Student: An arginine on a target helix reaches toward the acidic tail of an 86-residue minibinder, and I'd like to understand the site around it. The target is a D-isomer specific 2-hydroxyacid dehydrogenase NAD-binding domain-containing protein from Rotaria sp. Silwood2, possibly just one domain of it.

The target sequence is: MSDSTIGIVGLGRIGLAIARRLQSMAIKKILYSGTRKKQFDSDEDKQLFSFVPFDQLLEESDFVIISCSLNSQTKNMFDSCAFKKMKKDAILINVSRGEIVDQDALYDALTTGKIAAAGNSNI

The starting binder is: MSLEEKQKEEAREKADKAFKLAIKKGERVEFDIPVKSKKTGKILAIIKVVLRLPNSKKVKIKLEILKTILEVLIEVILEDEDEDEN

Structure prediction before any mutation:
């Protein structure tokens, strides 16, 4: 059905809710990264969700969704190097704290066409 | 129709308009989705979206995925209000 790959950084409460809703849209593959692999009970979920390194998530995803917590390891996690690894037509959605993204790097990535779009939530 | 569903519908409409404009103009398009309390009408959060879609492929699926993300964000923000009530 769809060729789109969804990458979720931090499969917490928000990330899981997004993944569940996208699953109902017949998306075949959802990548996620984080500190720990999530344990799934069903074989369908095990095939749908793939735990991958951050760099692989960036390289393969058409949508990158940030829903991880802000801490010393995630602050500015999305910098110029990260944007260079992302697909040119990727859409970045940050549904967590803004400090996870280097805002100057983001502005540069959008204006030079390294990524297609971005969204940011002030939750 | 509930206030939550109204807010989701408004978010979907804004996303539709923004995608059309971003594709037509090839320029940066920004829009905001305020999420309002069911109880007080106060703004609980503002979801900010920035689009630039020059010559983008898969526009239809990208739009549907963005709509889904906005709907989930609205749901979670409103759920957090409900949980903060004793």
């Amino acid at each position: 059905m769809s060729d789109s790959t969804i990458g979720i950084v931090g499969l917490g409460r928000i990330g899981l809710a997004i993944a569940r809703r996208l699953q109902s849209m017949a998306i075949k593959k959802i990548l996620y990264s984080g500190t720990r692999k999530k344990q799934f009970d069903s074989d369908e979920d095990k095939q749908l969700f793939s735990f991958v390194p951050f760099d692989q998530l960036l390289e393969e995803s058409d949508f990158v969704i940030i829903s991880c917590s802000l801490n010393s390891q995630t602050k500015n996690m999305f910098d110029s190097c990260a944007f260079k690894k992302m697909k040119k037509d990727a859409i970045l959605i940050n549904v967590s704290r803004g400090e996870i993204v280097d805002q100057d790097a983001l502005y540069d990535a959008l204006t030079t066409g390294k990524i297609a779009a971005a969204g940011n939530s002030n939750i | 129709m509930s206030l939550e569903e109204k807010q989701k519908e408004e978010a979907r409409e804004k996303a539709d308009k923004a995608f059309k404009l971003a594709i037509k103009k090839g320029e940066r398009v920004e829009f905001d989705i305020p999420v309002k309390s069911k109880k007080t009408g106060k703004i609980l959060a503002i979801i900010k979206v920035v689009l630039r879609l020059p010559n983008s492929k898969k526009v239809k699926i990208k739009l549907e995925i963005l709509k889904t993300i906005l709907e989930v964000l609205i749901e979670v923000i409103l759920e957090d209000e409900d949980e903060d009530e004793n």

Tutor: The structures and binding effects here are all computed, not measured. That arginine is target Arg13, which forms salt bridges with binder Glu79 and Asp80. The binder's second helix also covers a hydrophobic surface that includes target Ile18, Leu22, Phe63, Ile65 and Ile93. Its second strand pairs, backbone to backbone, with the target's tail at Ala118, Asn120 and Asn122. Each step mutates the working design, the best binder so far, and is compared with it.

Student: What does p.Lys48Pro + p.Ile69Met + p.Glu79Asp do?

Tutor: Predicted binding is reduced. Proline has no backbone NH to donate, and strand position 48 loses its pairing with target Asn120, which may explain the drop. Binder Ile46 also lets go of target Asn122. In the helix, Met69 keeps the old contacts and adds target Ile18, while the shorter Asp79 loses the bridge to target Arg13. The starting binder stays.

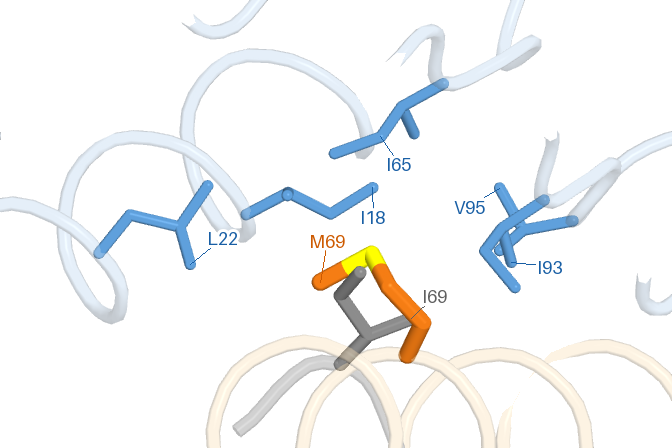
Close-up of p.Ile69Met with target Ile18, Leu22, Ile65, Ile93 and Val95, showing the old side chain in gray, the new in orange and target residues in blue. Only one of the repeated predictions is pictured each time, with dashes for its possible hydrogen bonds; the text counts only contacts that most of the models share.

Student: And p.Glu71Phe + p.Glu79Asp?

Tutor: Predicted binding is essentially unchanged, so neither is kept. These helix positions give up their salt bridges to target Arg21 and Arg13, respectively, and find no steady replacement. Both bridges appear dispensable, perhaps because binder Glu75 and Asp80 serve the same arginines.

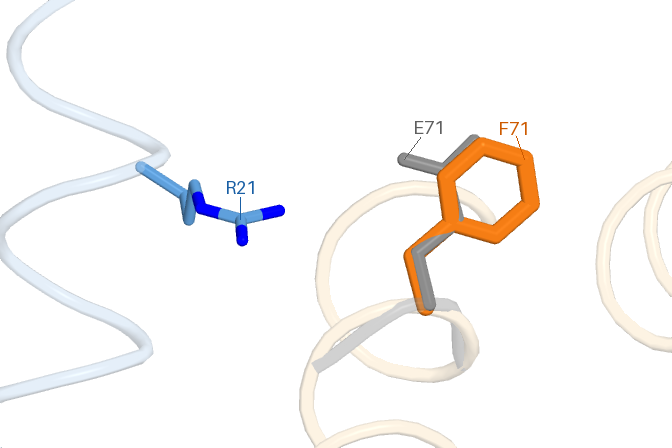
Close-up of p.Glu71Phe with target Arg21.

Student: How about p.Leu73Asn + p.Val76Asp?

Tutor: Computed binding goes down sharply, and the pair is dropped. In the working design, helix residues Leu73 and Val76 rest on target Val95 and Ile14. Short polar groups would be costly to bury there, but the variant has no reliable placement, so that is only an inference.

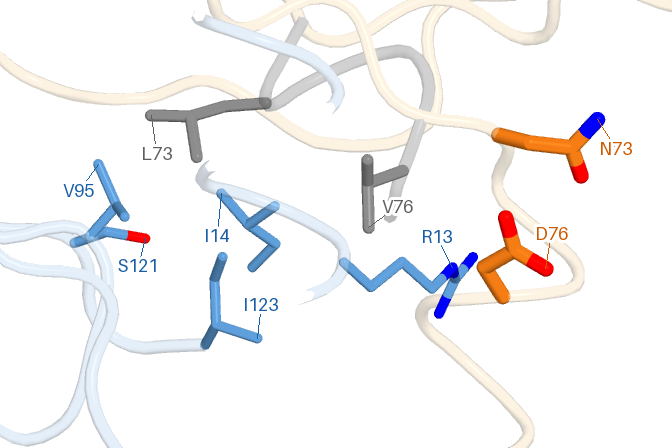
The p.Leu73Asn + p.Val76Asp variant laid onto the earlier pose, with target Arg13, Ile14, Val95, Ser121 and Ile123.

Student: What happens with p.Lys58Val + p.Leu73Met?

Tutor: It is predicted to bind more weakly and is set aside. Met73 still meets target Val95 and adds Ser121, but binder Ile77 comes off target Ile123. Loop position 58 loses a faint contact with target Asp3. These small differences don't identify a cause.

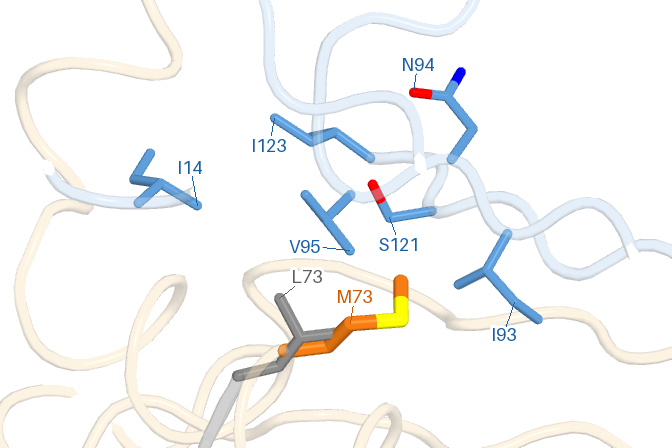
Close-up of p.Leu73Met with target Ile14, Ile93, Asn94, Val95, Ser121 and Ile123.

Student: What about p.Glu75Ser + p.Glu83Ala?

Tutor: Computed binding holds about level, and the working design stands. Ser75 cannot replace the glutamate's salt bridge to target Arg21, and Glu83, farther along the helix, only grazes target Arg13 to begin with. Exposed charge pairs often contribute little because water competes for them.

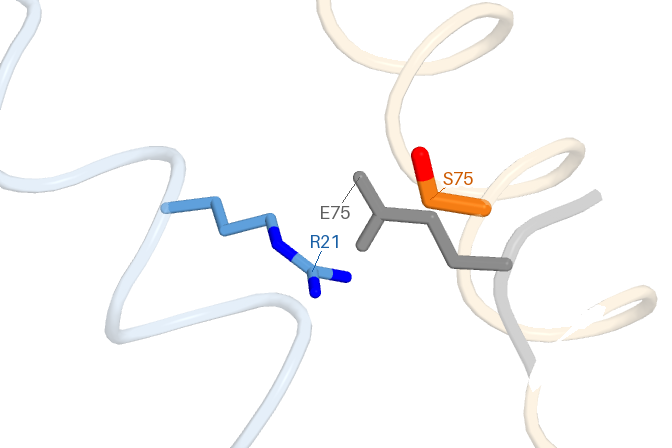
Close-up of p.Glu75Ser with target Arg21.

Student: And p.Ile47Val + p.Lys48Arg + p.Lys58Leu?

Tutor: Predicted binding is reduced, so these are discarded. Arg48 keeps the charge but loses the backbone pairing with target Asn120, while its strand neighbor Val47 only brushes that residue. Leu58 loses the faint contact with target Asp3. A loosened strand is a plausible cause, though no mutation is tested alone.

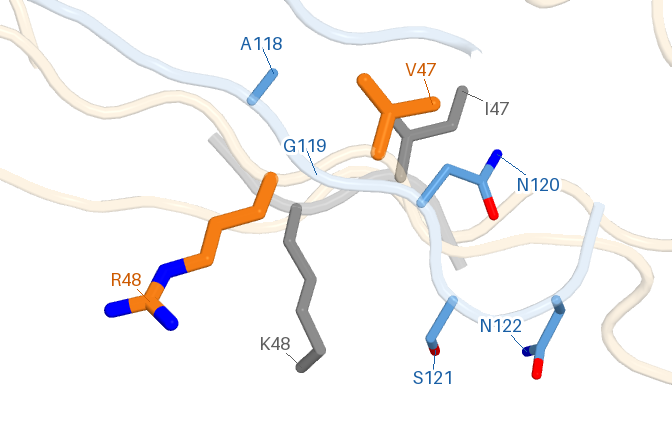
Close-up of p.Ile47Val + p.Lys48Arg with target Ala118, Gly119, Asn120, Ser121 and Asn122.

Student: What comes of p.Ala45Val + p.Ile69Ser?

Tutor: Computed binding falls steeply, with no trustworthy pose, and neither is retained. Strand residue Ala45 hardly meets target Asn122, whereas the binder's Ile69 sits against target Ile65 and Ile93. A small polar serine would probably leave that hydrophobic patch poorly filled.

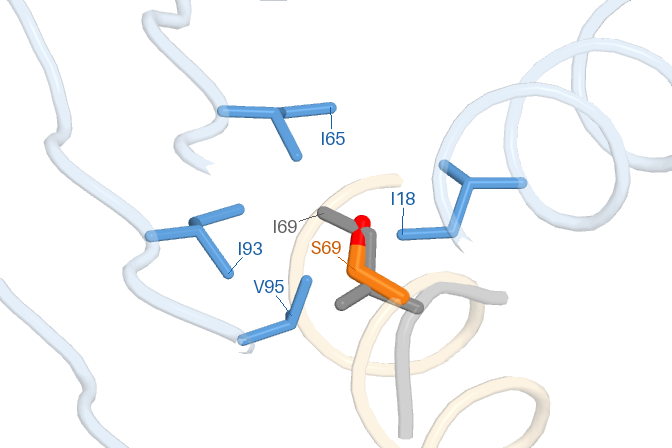
Close-up of p.Ile69Ser with target Ile18, Ile65, Ile93 and Val95.

Student: How does p.Lys62Ala + p.Val72Thr fare?

Tutor: Predicted binding is about the same, so the starting binder remains. In the helix, Ala62 gives up lysine's bonds to target Asp89 and most of its packing on Phe63 and Ile91. Thr72, shaped much like valine, keeps target Ala17 and Ile18 but loses Arg21. Some strand pairing also goes, possibly offset by binder Arg52 and Ile61 reaching target Leu110 and Phe63.

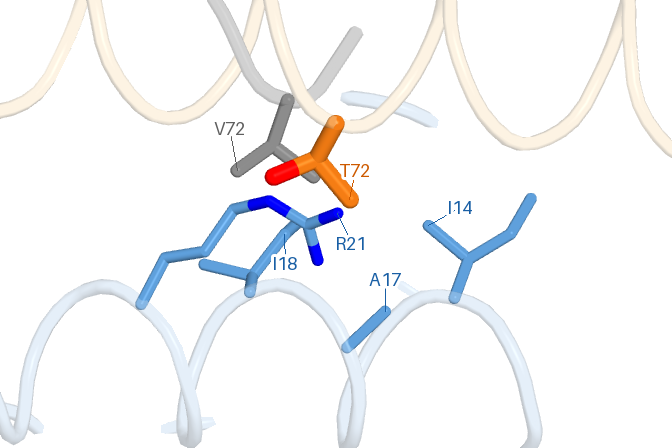
Close-up of p.Val72Thr with target Ile14, Ala17, Ile18 and Arg21.

Student: What about p.Leu51Pro + p.Val76Glu?

Tutor: It is predicted to bind more tightly and becomes the working design. The binder shifts, and its strand changes partners: Lys48 and Val50 leave the target's tail to pair with Asn94 and Leu92 on a target strand. Pro51 lies loosely by target Ala90 and Ile91, having lost leucine's contact with Ala117. Glu76 trades valine's contact with target Ile14 for packing on Ala17 and Arg13, plus a salt bridge and backbone hydrogen bond to that arginine. Glutamate's extra reach may suit this spot better than aspartate, but either mutation could drive the gain.

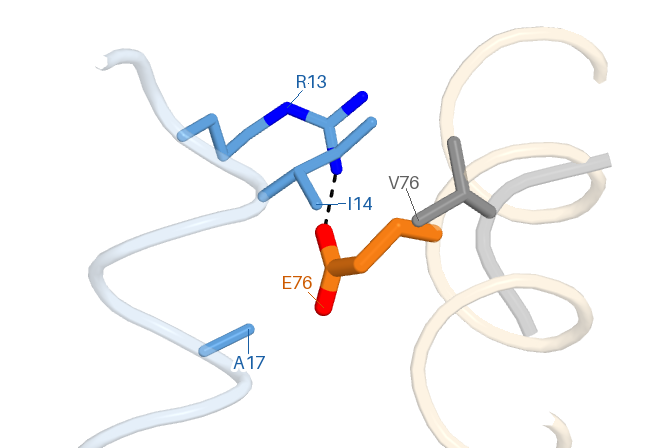
Close-up of p.Val76Glu with target Arg13, Ile14 and Ala17.

Student: And p.Arg28Pro + p.Ile61Arg?

Tutor: Computed binding goes up, and both are carried forward. Loop position 28 moves from target Ile115 to Leu110, a suitable neighbor for proline's nonpolar ring. In the helix, Ile61 has no steady partner, but Arg61 reaches the backbone of target Met25 with a hydrogen bond. Binder Leu53 also pairs with target Lys88. These gains seem to outweigh lost salt bridges to target Asp3 and Arg21.

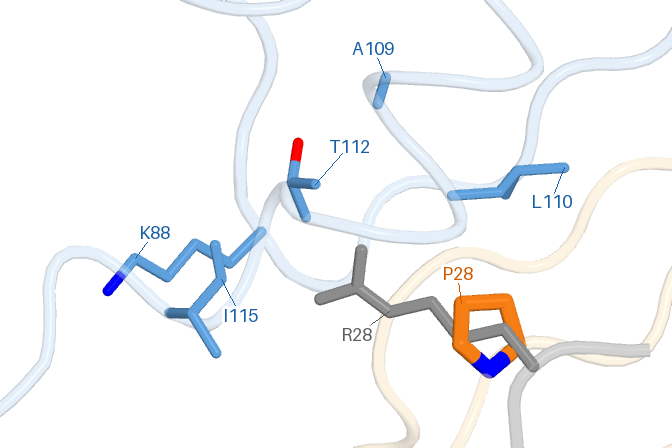
Close-up of p.Arg28Pro with target Lys88, Ala109, Leu110, Thr112 and Ile115.

Student: What does p.Val72Thr + p.Leu73Ala give?

Tutor: Predicted binding is improved, and the pair joins the working design. Thr72 again keeps target Ala17 and Ile18 while losing Arg21, and Ala73 keeps Val95 while losing Ile18. Binder Leu53 releases target Lys88, but strand residues Val49, Val50 and Pro51 now rest against target Ile93, Leu92 and Ile91. Less bulk on the helix may let the strand settle closer. Threonine's earlier appearance came with another partner and pose, so it can't settle the credit.

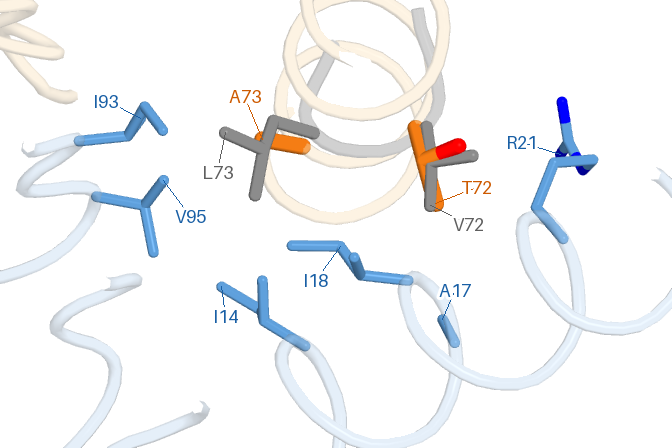
Close-up of p.Val72Thr + p.Leu73Ala with target Ile14, Ala17, Ile18, Arg21, Ile93 and Val95.

Student: How about p.Lys48Trp + p.Glu76Trp?

Tutor: It is predicted to bind much more weakly and is not adopted. The strand slips back to the target's tail, with Trp48 pairing with Asn120 instead of Asn94. Trp76 lies against target Arg13 and Ile14 but cannot make glutamate's salt bridge. The large rings may not fit the newer arrangement.

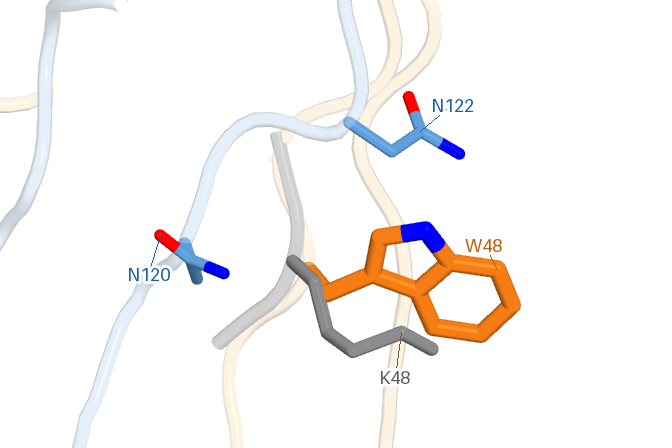
Close-up of p.Lys48Trp with target Asn120 and Asn122, the old binder laid onto the new pose.

Student: And p.Lys48Met + p.Pro51Leu + p.Asp80Ile?

Tutor: Computed binding goes up, and all three are kept. Met48 preserves the backbone pairing with target Asn94 and adds side-chain packing there. Leu51 rests on target Ile91 as proline does, so proline isn't needed to hold this pose. Ile80 swaps a salt bridge for packing on target Arg13 and Ile14, while binder Glu83 picks up a bridge to Arg13. Arginine's hydrocarbon stem and charged tip can take different partners, which may contribute here.

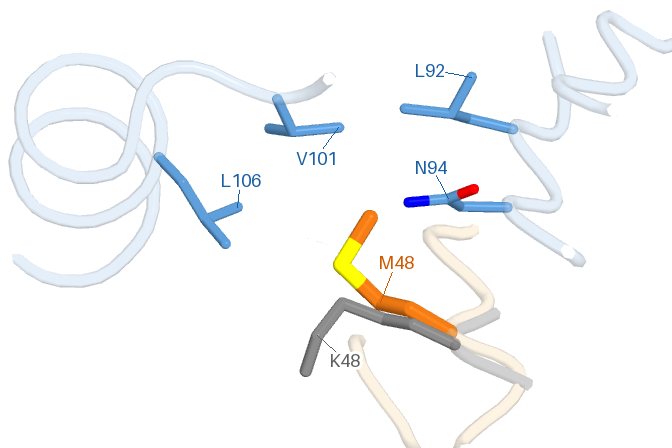
Close-up of p.Lys48Met with target Leu92, Asn94, Val101 and Leu106.

Student: What happens with p.Lys17Leu + p.Arg52Gln?

Tutor: Predicted binding barely moves, and the working design stays. Position 17, in the binder's first helix, has no steady target contact either way. Loop residue Gln52 loses arginine's hydrogen bond to the backbone of target Phe83 but still pairs with Ala90, suggesting that the main chain matters more here.

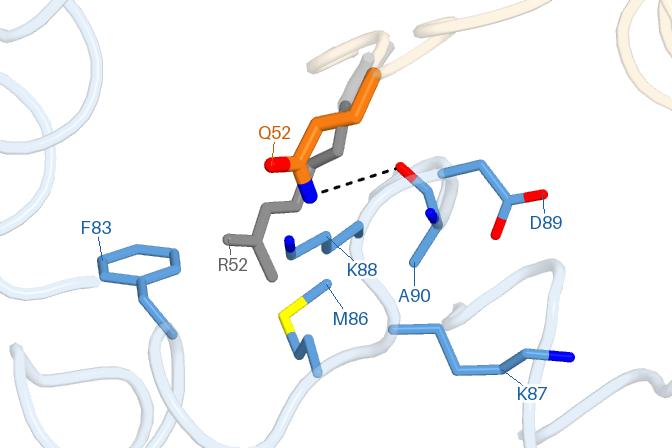
Close-up of p.Arg52Gln with target Phe83, Met86, Lys87, Lys88, Asp89 and Ala90.

Student: What about p.Leu21Ile + p.Glu30Tyr + p.Ile69Leu?

Tutor: Predicted binding is greatly reduced, the binder's placement becomes uncertain, and the set is dropped. In the working design, Ile69 nestles among target Ile18, Leu22, Phe63, Ile65 and Ile93, where even leucine's different branching might fit badly. However, binder Glu30, on the first strand, touches target Leu110, and binder Leu21, though without a steady target contact, could support the fold. Any of the three could be responsible.

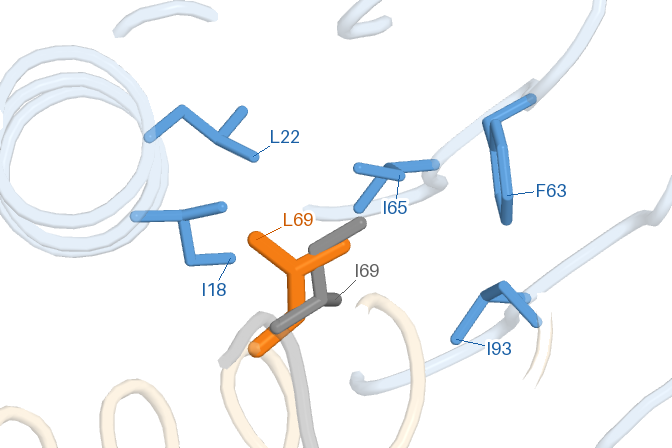
Close-up of p.Ile69Leu with target Ile18, Leu22, Phe63, Ile65 and Ile93.

Student: And p.Ile65Leu + p.Glu83Asp?

Tutor: Computed binding is effectively unchanged, so neither is taken up. Binder Leu65 adds target Met25 and Ile27 to its contact with Phe63, while binder Thr68 loses target Leu22. Asp83 keeps the bridge to target Arg13. Both helix positions appear to tolerate a close chemical relative.

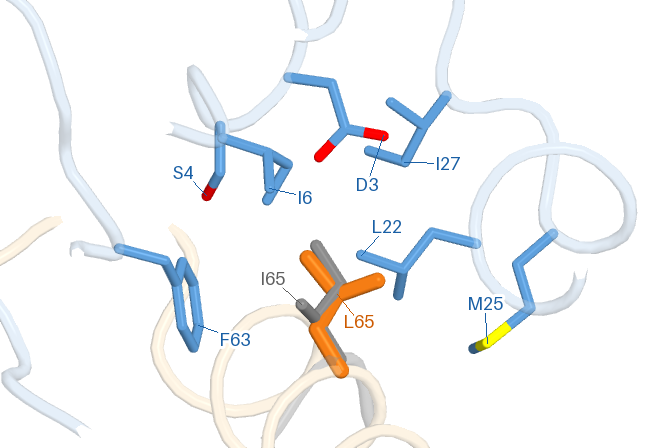
Close-up of p.Ile65Leu with target Asp3, Ser4, Ile6, Leu22, Met25, Ile27 and Phe63.

Student: What does p.Ile47Asp + p.Arg52Glu + p.Lys62Arg do?

Tutor: It is predicted to bind far more weakly and is discarded. The pose shifts: Asp47 pairs with target Asn120 in place of isoleucine's packing on Val95, and binder Met48 leaves target Asn94. Glu52 loses the pairing with target Ala90, and Arg62 keeps target Phe63 but trades the Asp89 salt bridge for a bond to its backbone. Acids beside hydrophobic Val95 and acidic Asp89 may be what dislodges the strand.

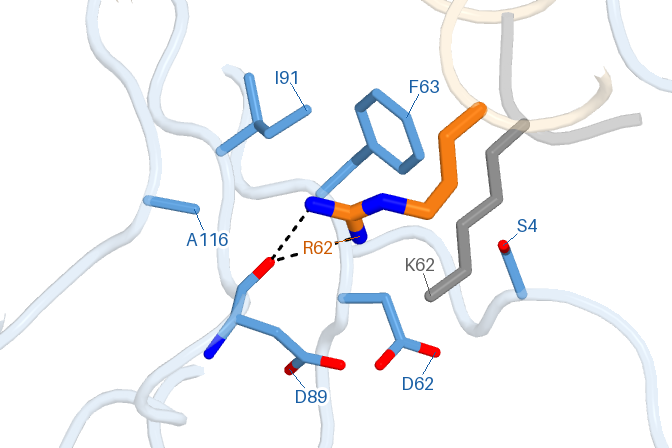
Close-up of p.Lys62Arg with target Ser4, Asp62, Phe63, Asp89, Ile91 and Ala116.

Student: How about p.Glu27Met + p.Glu75Val + p.Glu83Ile?

Tutor: Predicted binding shows no real change, and the working design stands. Loop position 27 moves from target Lys114 to Ala116. Val75 and Ile83 give up bridges to target Arg21 and Arg13, while binder Thr72 regains Arg21. Again, these outer charges look replaceable.

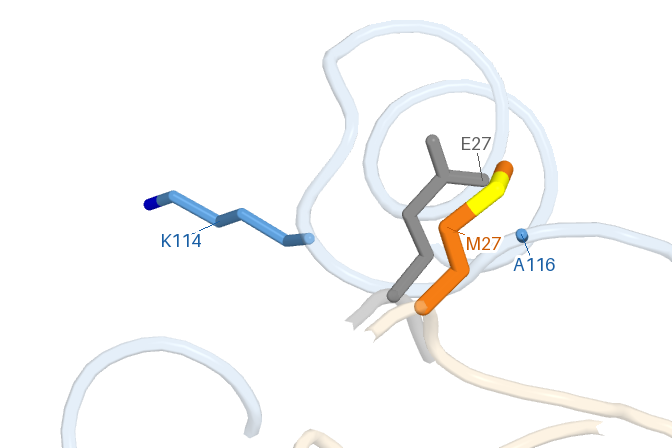
Close-up of p.Glu27Met with target Lys114 and Ala116.

Student: Which design is best overall?

Tutor: The one with p.Arg28Pro + p.Lys48Met + p.Ile61Arg + p.Val72Thr + p.Leu73Ala + p.Val76Glu + p.Asp80Ile. It is predicted to bind much more tightly than the start, with a confidently modelled interface.

Its sequence is: MSLEEKQKEEAREKADKAFKLAIKKGEPVEFDIPVKSKKTGKILAIIMVVLRLPNSKKVKRKLEILKTILETAIEEILEIEDEDEN

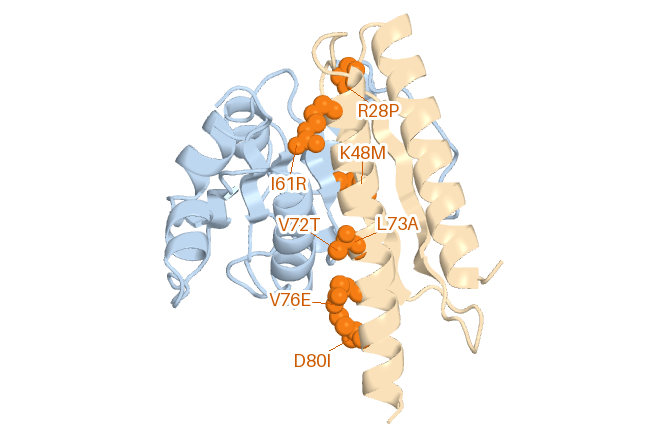
The whole final complex, with the target in pale blue, the binder in pale orange and side chains that differ from the start as orange spheres.

Student: So what does this target want from a binder?

Tutor: The predictions favor a binder strand, positions 47 to 52, running along target Ala90 to Val95, with backbone pairing at 48, 50 and 52 and hydrophobic side chains from 47 to 51. Beside it, they favor a helix with isoleucine at 69 in the hydrophobic center, isoleucine or leucine at 65, and compact threonine and alanine at 72 and 73. Target Arg13 is best served by glutamate at 76 and a nonpolar residue at 80. Pro28 and Arg61 add contacts at the edges, while the acids at 71, 75, 79 and 83 seem optional.

The predictions disfavor replacing Ile69, putting proline, arginine or tryptophan at 48, acids at 47 and 52, asparagine at 73, and aspartate or tryptophan at 76. Since every step combines mutations, these preferences belong to the combinations and are less certain for any single residue.